Nanobody design against a Poribacteria STAS domain-containing protein

The target was a STAS domain-containing protein from a Poribacteria bacterium.

Target sequence: MTTTIRLAGGVPILEPKGKIIGPTGDQLKERLVSEIADAQTSCVLINFEHVYRIDSTGMGALVMVYIEVKRRGGRIGIINVGTKIRSLIVRTQLITLFQYFQDEDAAVAALSNIVNENKPYVQS

Starting nanobody, numbered sequentially along the chain: QVQLVESGGGSVQAGGSLRLSCAASGSTSSINIVGWFRQAPGKEREGVAALYPLFDFTYYANSVKGRFTVSLDNAKNTVYLQMNSLKPEDTALYYCAAKRNLGYIPEDAEGVDYWGQGTQVTVSA

Predicted starting complex, target first:
Amino acid sequence: MTTTIRLAGGVPILEPKGKIIGPTGDQLKERLVSEIADAQTSCVLINFEHVYRIDSTGMGALVMVYIEVKRRGGRIGIINVGTKIRSLIVRTQLITLFQYFQDEDAAVAALSNIVNENKPYVQS
Amino acid sequence: QVQLVESGGGSVQAGGSLRLSCAASGSTSSINIVGWFRQAPGKEREGVAALYPLFDFTYYANSVKGRFTVSLDNAKNTVYLQMNSLKPEDTALYYCAAKRNLGYIPEDAEGVDYWGQGTQVTVSA
Repeated sequence: MTTTIRLAGGVPILEPKGKIIGPTGDQLKERLVSEIADAQTSCVLINFEHVYRIDSTGMGALVMVYIEVKRRGGRIGIINVGTKIRSLIVRTQLITLFQYFQDEDAAVAALSNIVNENKPYVQS
Repeated sequence: QVQLVESGGGSVQAGGSLRLSCAASGSTSSINIVGWFRQAPGKEREGVAALYPLFDFTYYANSVKGRFTVSLDNAKNTVYLQMNSLKPEDTALYYCAAKRNLGYIPEDAEGVDYWGQGTQVTVSA
């Protein structure tokens, strides 16, 4: 499994590819925690376009990302979730932790607003 | 409605072990986060360990990592806390806690829907 990461509008965009199961779920978890810490951001977007399988370990990794994002006052967005993966995240109630978006542009627009709202307002 | 009953507390010398049990009854299928908090005299209640019944993810406070293990026996609806290498600073009243809402942080008392009455753990030097 490989994961590409890019930044748009101050929002990290994670694009895992393949299966998020067993050891690869643990690897994804470690990568996501590091990237969230490095980016110093409150929001993250996950693109599921190339994800075709996820198990309990992979779902646990998503929960851990959610916890880190929530501690920072932010949100997790998701896009391009296939029908099989969507059914799984609905049945396990994981969908309640995420914001679903139609595409990347919509997600970045919404999540960038949340990032900006979390910054302290400076009187001058 | 969920009821949580803790057992297994007691006194032990430093370096010893104890296993706490939390038997759950009622509508337990609604529980998404379950775990243990503790409160030492004069301190605030703090999260110790938690697990998510549906997911392969566990939380441990830094002070107990490597020494404590949380686990779940689904057949008995019982959550365990195995406490090894106990230290005097582990002395506290230990509470079982359960949350229905998956969106709460596991170590925070916020969002706890059900508390047990607590079981005392005392670790002597």

All structures and binding effects described here were predicted by computation, and none was measured.

Round 1 made the binder substitutions N32H, F57S, L102V and G103L. Asn32 and Leu102 had contacted target Gln93, the Gly103 backbone had hydrogen-bonded to target Tyr66, and Phe57 had covered target Gly60, Val63, Met64 and Ile67. With these substitutions, the modelled complex seemed far more loosely bound. No reliable placement emerged. Losing an aromatic ring from a hydrophobic helix face was a plausible cause, though it was not tested alone.

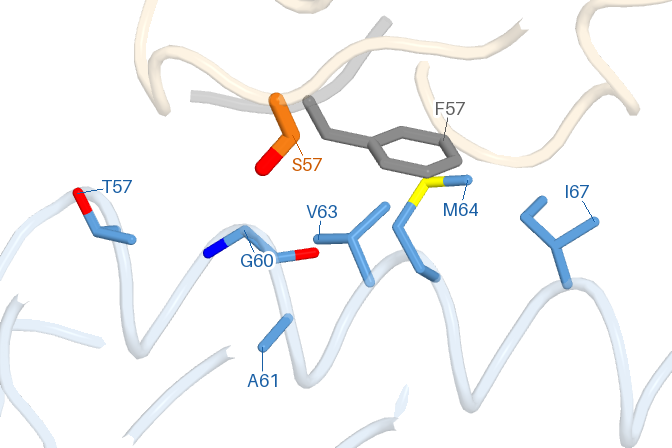
F57S near target Gly60, Val63, Met64 and Ile67, with the old side chain gray, the new one orange and target residues blue. Throughout, dashed lines are the polar contacts of just the one model drawn; only those that persist from model to model count as bonds in the text.

Round 2 combined N32I, F55N, F57R and E107M. Besides the Asn32 and Phe57 contacts, this involved Phe55, which lay against target Met59, Val63, Thr92 and Leu94, and the salt bridge from Glu107 to target Arg71. The mutant's predicted binding was greatly diminished, and its position was uncertain. Two polar replacements on a greasy surface and the loss of a charge pair could each have contributed.

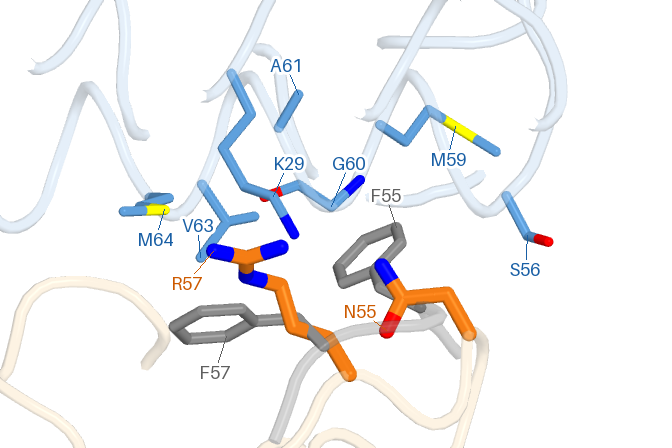
F55N and F57R laid onto the earlier design's pose, near target Met59, Gly60, Val63 and Met64.

Round 3 tried Y52I, F55Y, F57N and G103I. Tyr52 had rested on target Val63, which both phenylalanines also touched, while Gly103 had bonded to target Tyr66. The set was predicted to underperform the parent sequence by a wide margin. The binder could not be placed with confidence, perhaps because the whole aromatic cluster in CDR2 had been altered at once.

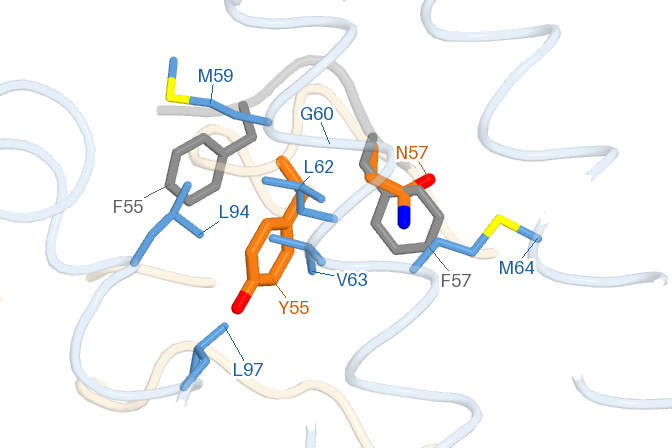
F55Y and F57N laid onto the earlier design's pose, near target Met59, Val63, Met64 and Leu94.

Round 4 paired D56H with G103E. Asp56 had sat against target Ser56, sharing a backbone hydrogen bond with it, and had also bonded to target Thr57. Gly103 had contributed only its bond to target Tyr66. When introduced, the pair improved predicted binding and was carried forward. His56 only grazed Ser56, while Glu103 kept the backbone bond. Binder Phe55 gained contact with target Gly60, and binder Ile105 with target Arg71. A small shift in seating may have helped, but neither substitution could be credited alone.

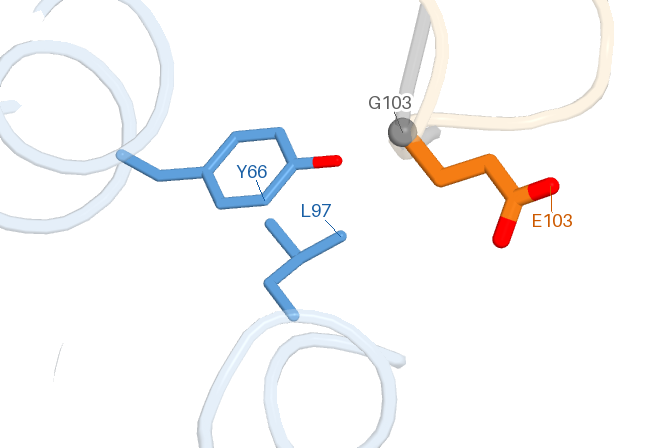
G103E beside target Tyr66 and Leu97.

Round 5 introduced F57N and I105V. In the new parent sequence, Phe57 touched target Met64 and Ile67, and Ile105 touched target Ile67 and Arg71. Against the target, this form was predicted to perform worse. Asn57 reached Gly60 and Met64 but not Ile67, Val105 exchanged Arg71 for target Lys70, and binder Tyr52 picked up Met64. Both replacements were smaller and probably buried less hydrophobic surface.

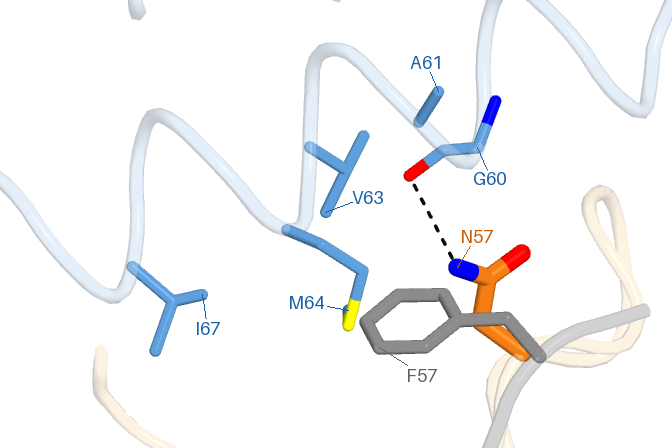
F57N near target Gly60, Val63, Met64 and Ile67.

Round 6 made Y59W, L102W, I105E and E107D. Tyr59 had brushed target Arg71, Leu102 had met target Gln93 and Leu97, Ile105 had lain on target Ile67 and Arg71, and Glu107 had paired with Arg71. With this set, the modelled complex seemed much more loosely bound, and no dependable arrangement was found. Tryptophan may have crowded position 102, or the charge at 105 may have been a poor partner for Ile67.

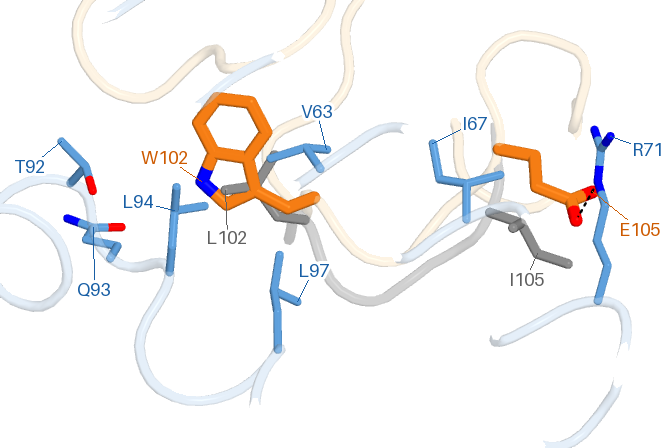
L102W and I105E near target Ile67, Arg71, Gln93 and Leu97.

Round 7 tested N32L alone, where the parent's asparagine made only glancing contact with target Gln93. The mutant's predicted binding was essentially preserved, and the parent sequence stayed. Leu32 settled against Gln93, while binder Ile105 lost contact with target Arg71. The changes may have offset each other, or position 32 may simply have mattered little.

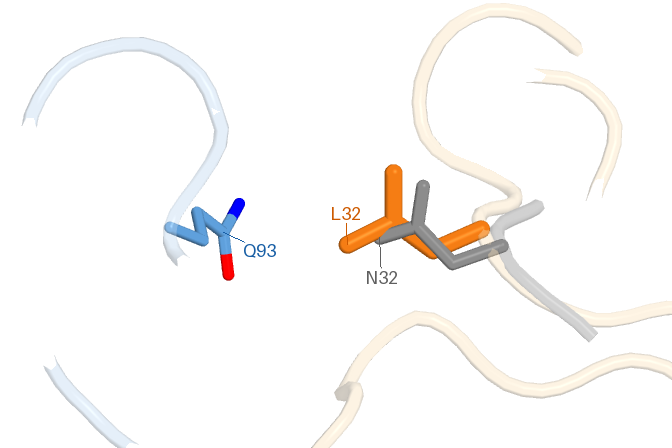
N32L beside target Gln93.

Round 8 combined F55M, E103Y, P106W and E107Q. Phe55 had occupied the patch formed by target Met59, Gly60, Val63, Thr92 and Leu94. Glu103 had bonded to target Tyr66, Pro106 had touched target Ile67, and Glu107 had paired with target Arg71. The set fell far below the parent sequence in predicted binding, with no trustworthy placement. Removing a ring, a loop-stiffening proline and a negative charge together left several possible causes.

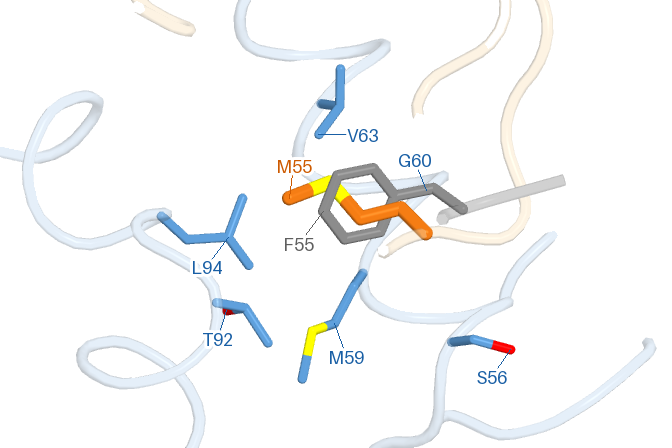
F55M among target Met59, Gly60, Val63, Thr92 and Leu94.

Round 9 made F57Y and E107R, replacing the ring on target Met64 and Ile67 and the acidic partner of target Arg71. When introduced, these substitutions severely impaired predicted binding. The binding geometry was unresolved. An arginine facing Arg71 would be expected to repel it, and the tyrosine hydroxyl may also have been hard to accommodate.

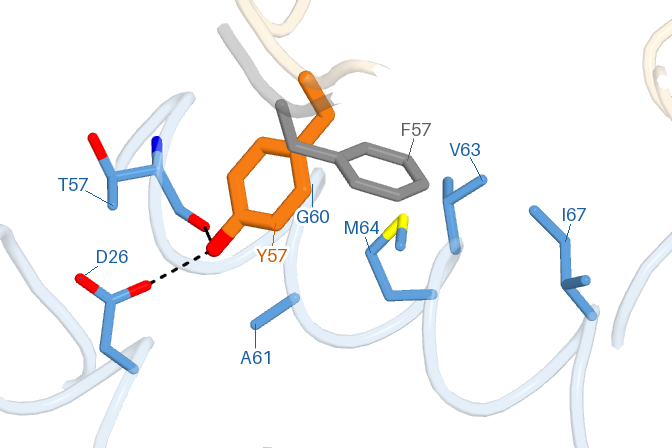
F57Y near target Gly60, Val63, Met64 and Ile67.

Round 10 tested I105L, at a residue that had contacted target Ile67 and Arg71. Against the target, the I105L form was predicted to perform better, and it became the parent sequence. Leu105 kept both contacts and added target Lys70. Leucine branches farther from the backbone than isoleucine, which probably let it span Ile67 and the hydrocarbon stems of the two basic side chains.

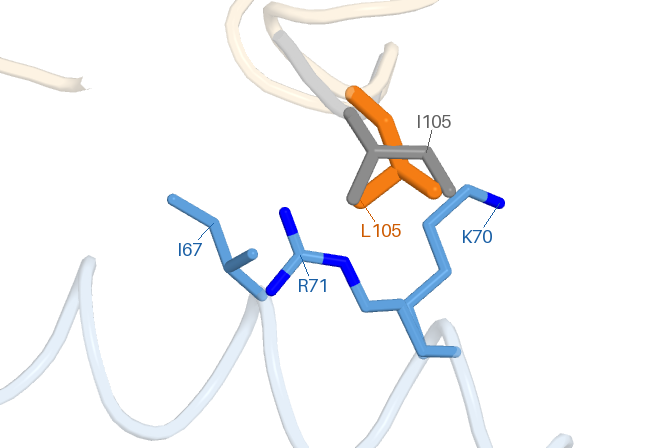
I105L beside target Ile67, Lys70 and Arg71.

Round 11 made Y59F, removing the hydroxyl from a tyrosine that only skimmed target Arg71. With Y59F, the modelled complex seemed about as tightly bound, and the substitution was not kept. Phe59 made the same marginal contact, suggesting that the hydroxyl contributed little.

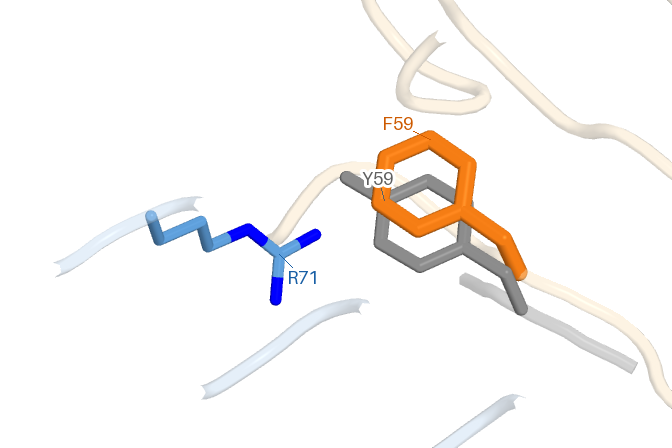
Y59F near target Arg71.

Round 12 tried L105V, where leucine had spanned target Ile67, Lys70 and Arg71. The mutant's predicted binding was diminished. Val105 retained Ile67 and Lys70 but fell short of Arg71, as in round 5. With the change now isolated, side-chain reach was the likely reason that valine did less well.

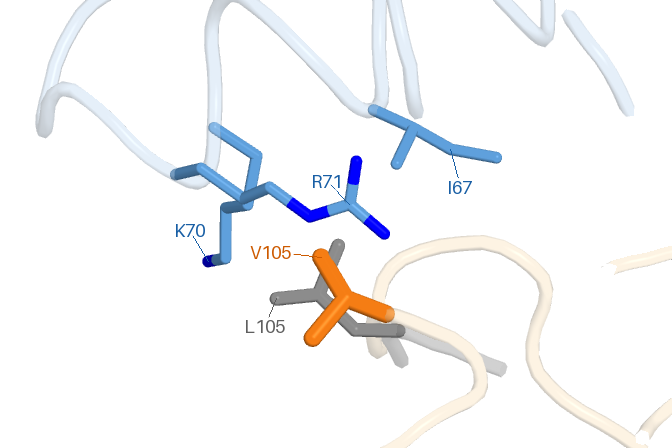
L105V beside target Ile67, Lys70 and Arg71.

Round 13 combined V34M, Y52W, R100L and E103L. Val34 had no consistent target contact, Tyr52 lay on target Val63 and Ile67, and Arg100 grazed target Gln93. Glu103 bonded to target Tyr66 and touched target Leu97. The set was predicted to underperform the parent sequence badly. Contacts hardly changed, except that Leu103, still bonded to Tyr66, met target Thr96 instead of Leu97. They did not explain so large a drop.

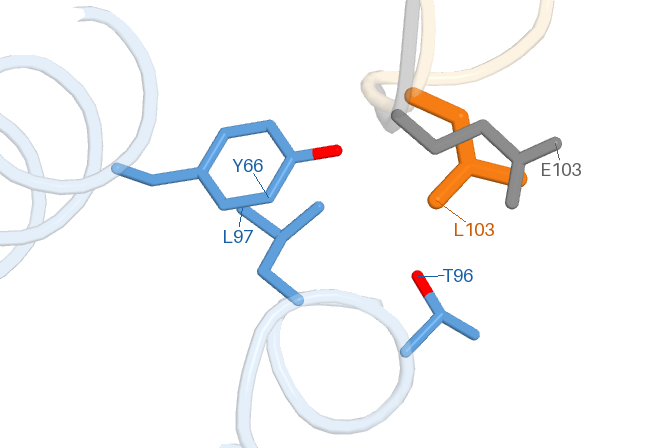
E103L near target Tyr66, Thr96 and Leu97.

Round 14 made N32Q, K99Y, Y104P and E107D. In the current parent, Asn32 hydrogen-bonded to target Gln93 and Glu107 paired with target Arg71, while Lys99 and Tyr104 had no lasting target contact. When introduced, the set improved predicted binding, and all four substitutions were carried forward. Gln32 only brushed target Thr92 and Gln93, Asp107 kept the salt bridge, and Tyr99 and Pro104 made no regular contact. The contacts did not account for the gain, although proline may have steadied CDR3.

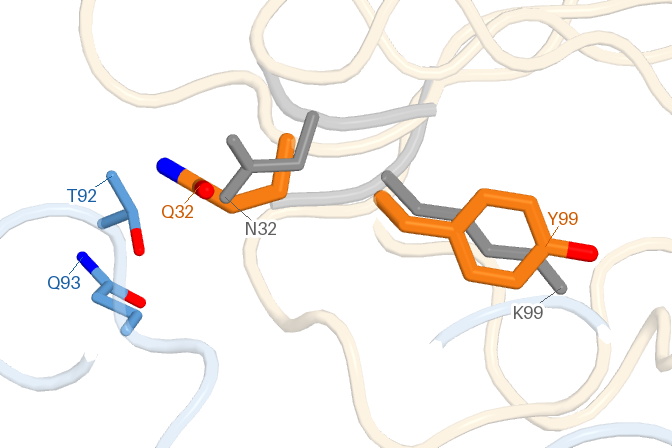
N32Q and K99Y, shown with target Thr92 and Gln93.

Round 15 tested R100L alone, at an arginine that made slight contact with target Gln93. Against the target, this form was predicted to perform on a par with the parent sequence, which was retained. Leu100 was equally peripheral. This suggested that R100L had not been the main problem in round 13, though the surrounding sequence had since changed.

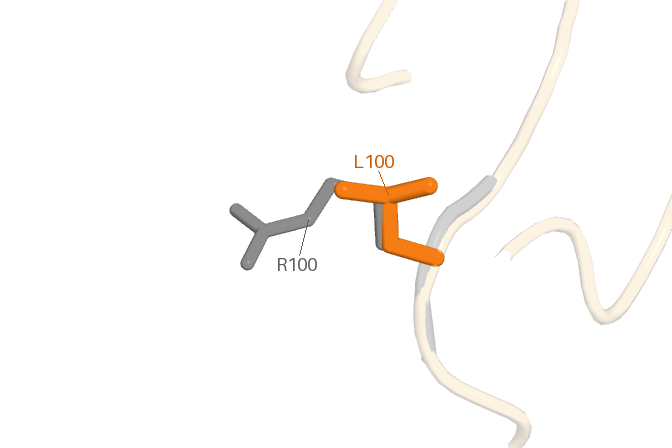
R100L, with no target residue close enough to be drawn.

Round 16 combined T28I, Q32N, E103G and P104V. Thr28 and Pro104 had no stable target contact, Gln32 skimmed target Thr92 and Gln93, and Glu103 bonded to target Tyr66 and leaned on target Thr96. With this set, the modelled complex seemed more loosely bound. Asn32 regained its hydrogen bond to Gln93, Gly103 kept the Tyr66 bond but lost Thr96, and Ile28 and Val104 remained uninvolved. Lost packing or a more flexible CDR3 may have been responsible.

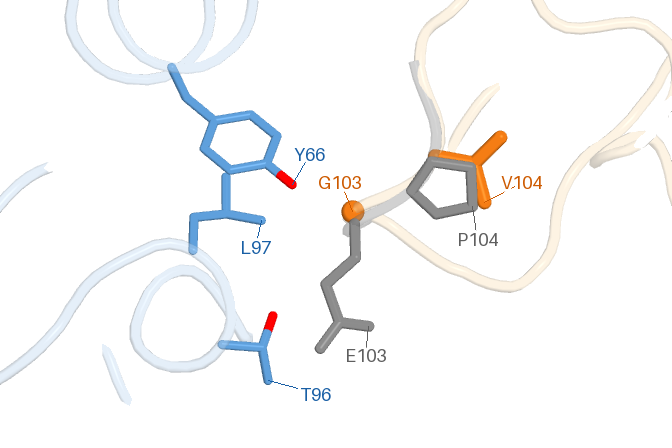
E103G and P104V near target Tyr66, Thr96 and Leu97.

The best design overall came from round 14 and carried N32Q, D56H, K99Y, G103E, Y104P, I105L and E107D. Its predicted binding was far better than that of the starting nanobody, and its modelled interface was moderately confident.

Final sequence: QVQLVESGGGSVQAGGSLRLSCAASGSTSSIQIVGWFRQAPGKEREGVAALYPLFHFTYYANSVKGRFTVSLDNAKNTVYLQMNSLKPEDTALYYCAAYRNLEPLPDDAEGVDYWGQGTQVTVSA

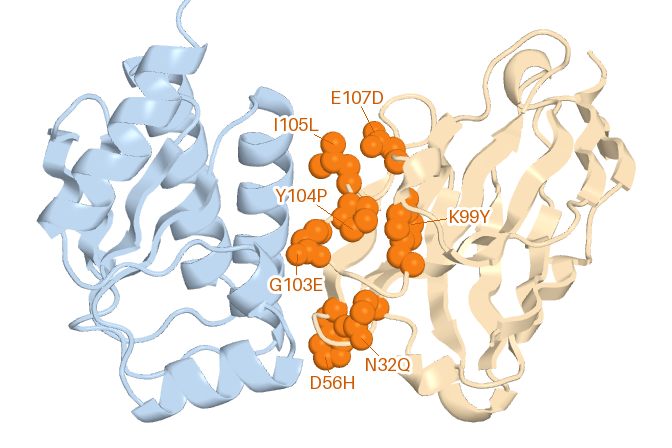
The whole final complex, with the target pale blue, the binder pale orange and side chains that differ from the start as orange spheres.

The predictions favored hydrophobic coverage of the target's helical surface. In CDR2, Phe55 covered target Met59, Val63, Thr92 and Leu94, and Phe57 covered target Gly60, Val63, Met64 and Ile67. Binder Tyr52 and Leu54 added contacts with Val63 and Thr92, respectively, and His56 hydrogen-bonded to target Ser56. Every variant that replaced either phenylalanine fared worse, although each carried other substitutions too.

In CDR3, the clearest preference was for leucine over isoleucine or valine at 105, spanning target Ile67, Lys70 and Arg71. The favored designs also kept an acidic residue at 107 for Arg71, Pro106 against Ile67, and Leu102 against target Gln93 and Leu97. Position 103 bonded to target Tyr66 through its backbone, and the favored glutamate also touched target Thr96. Pro104 and Tyr99 belonged to a winning set, but their separate value was unknown. Single changes at binder positions 32, 59 and 100 made little difference. The predictions argued against small or polar replacements for the phenylalanines, shortening residue 105, and removing or reversing the negative charge facing Arg71.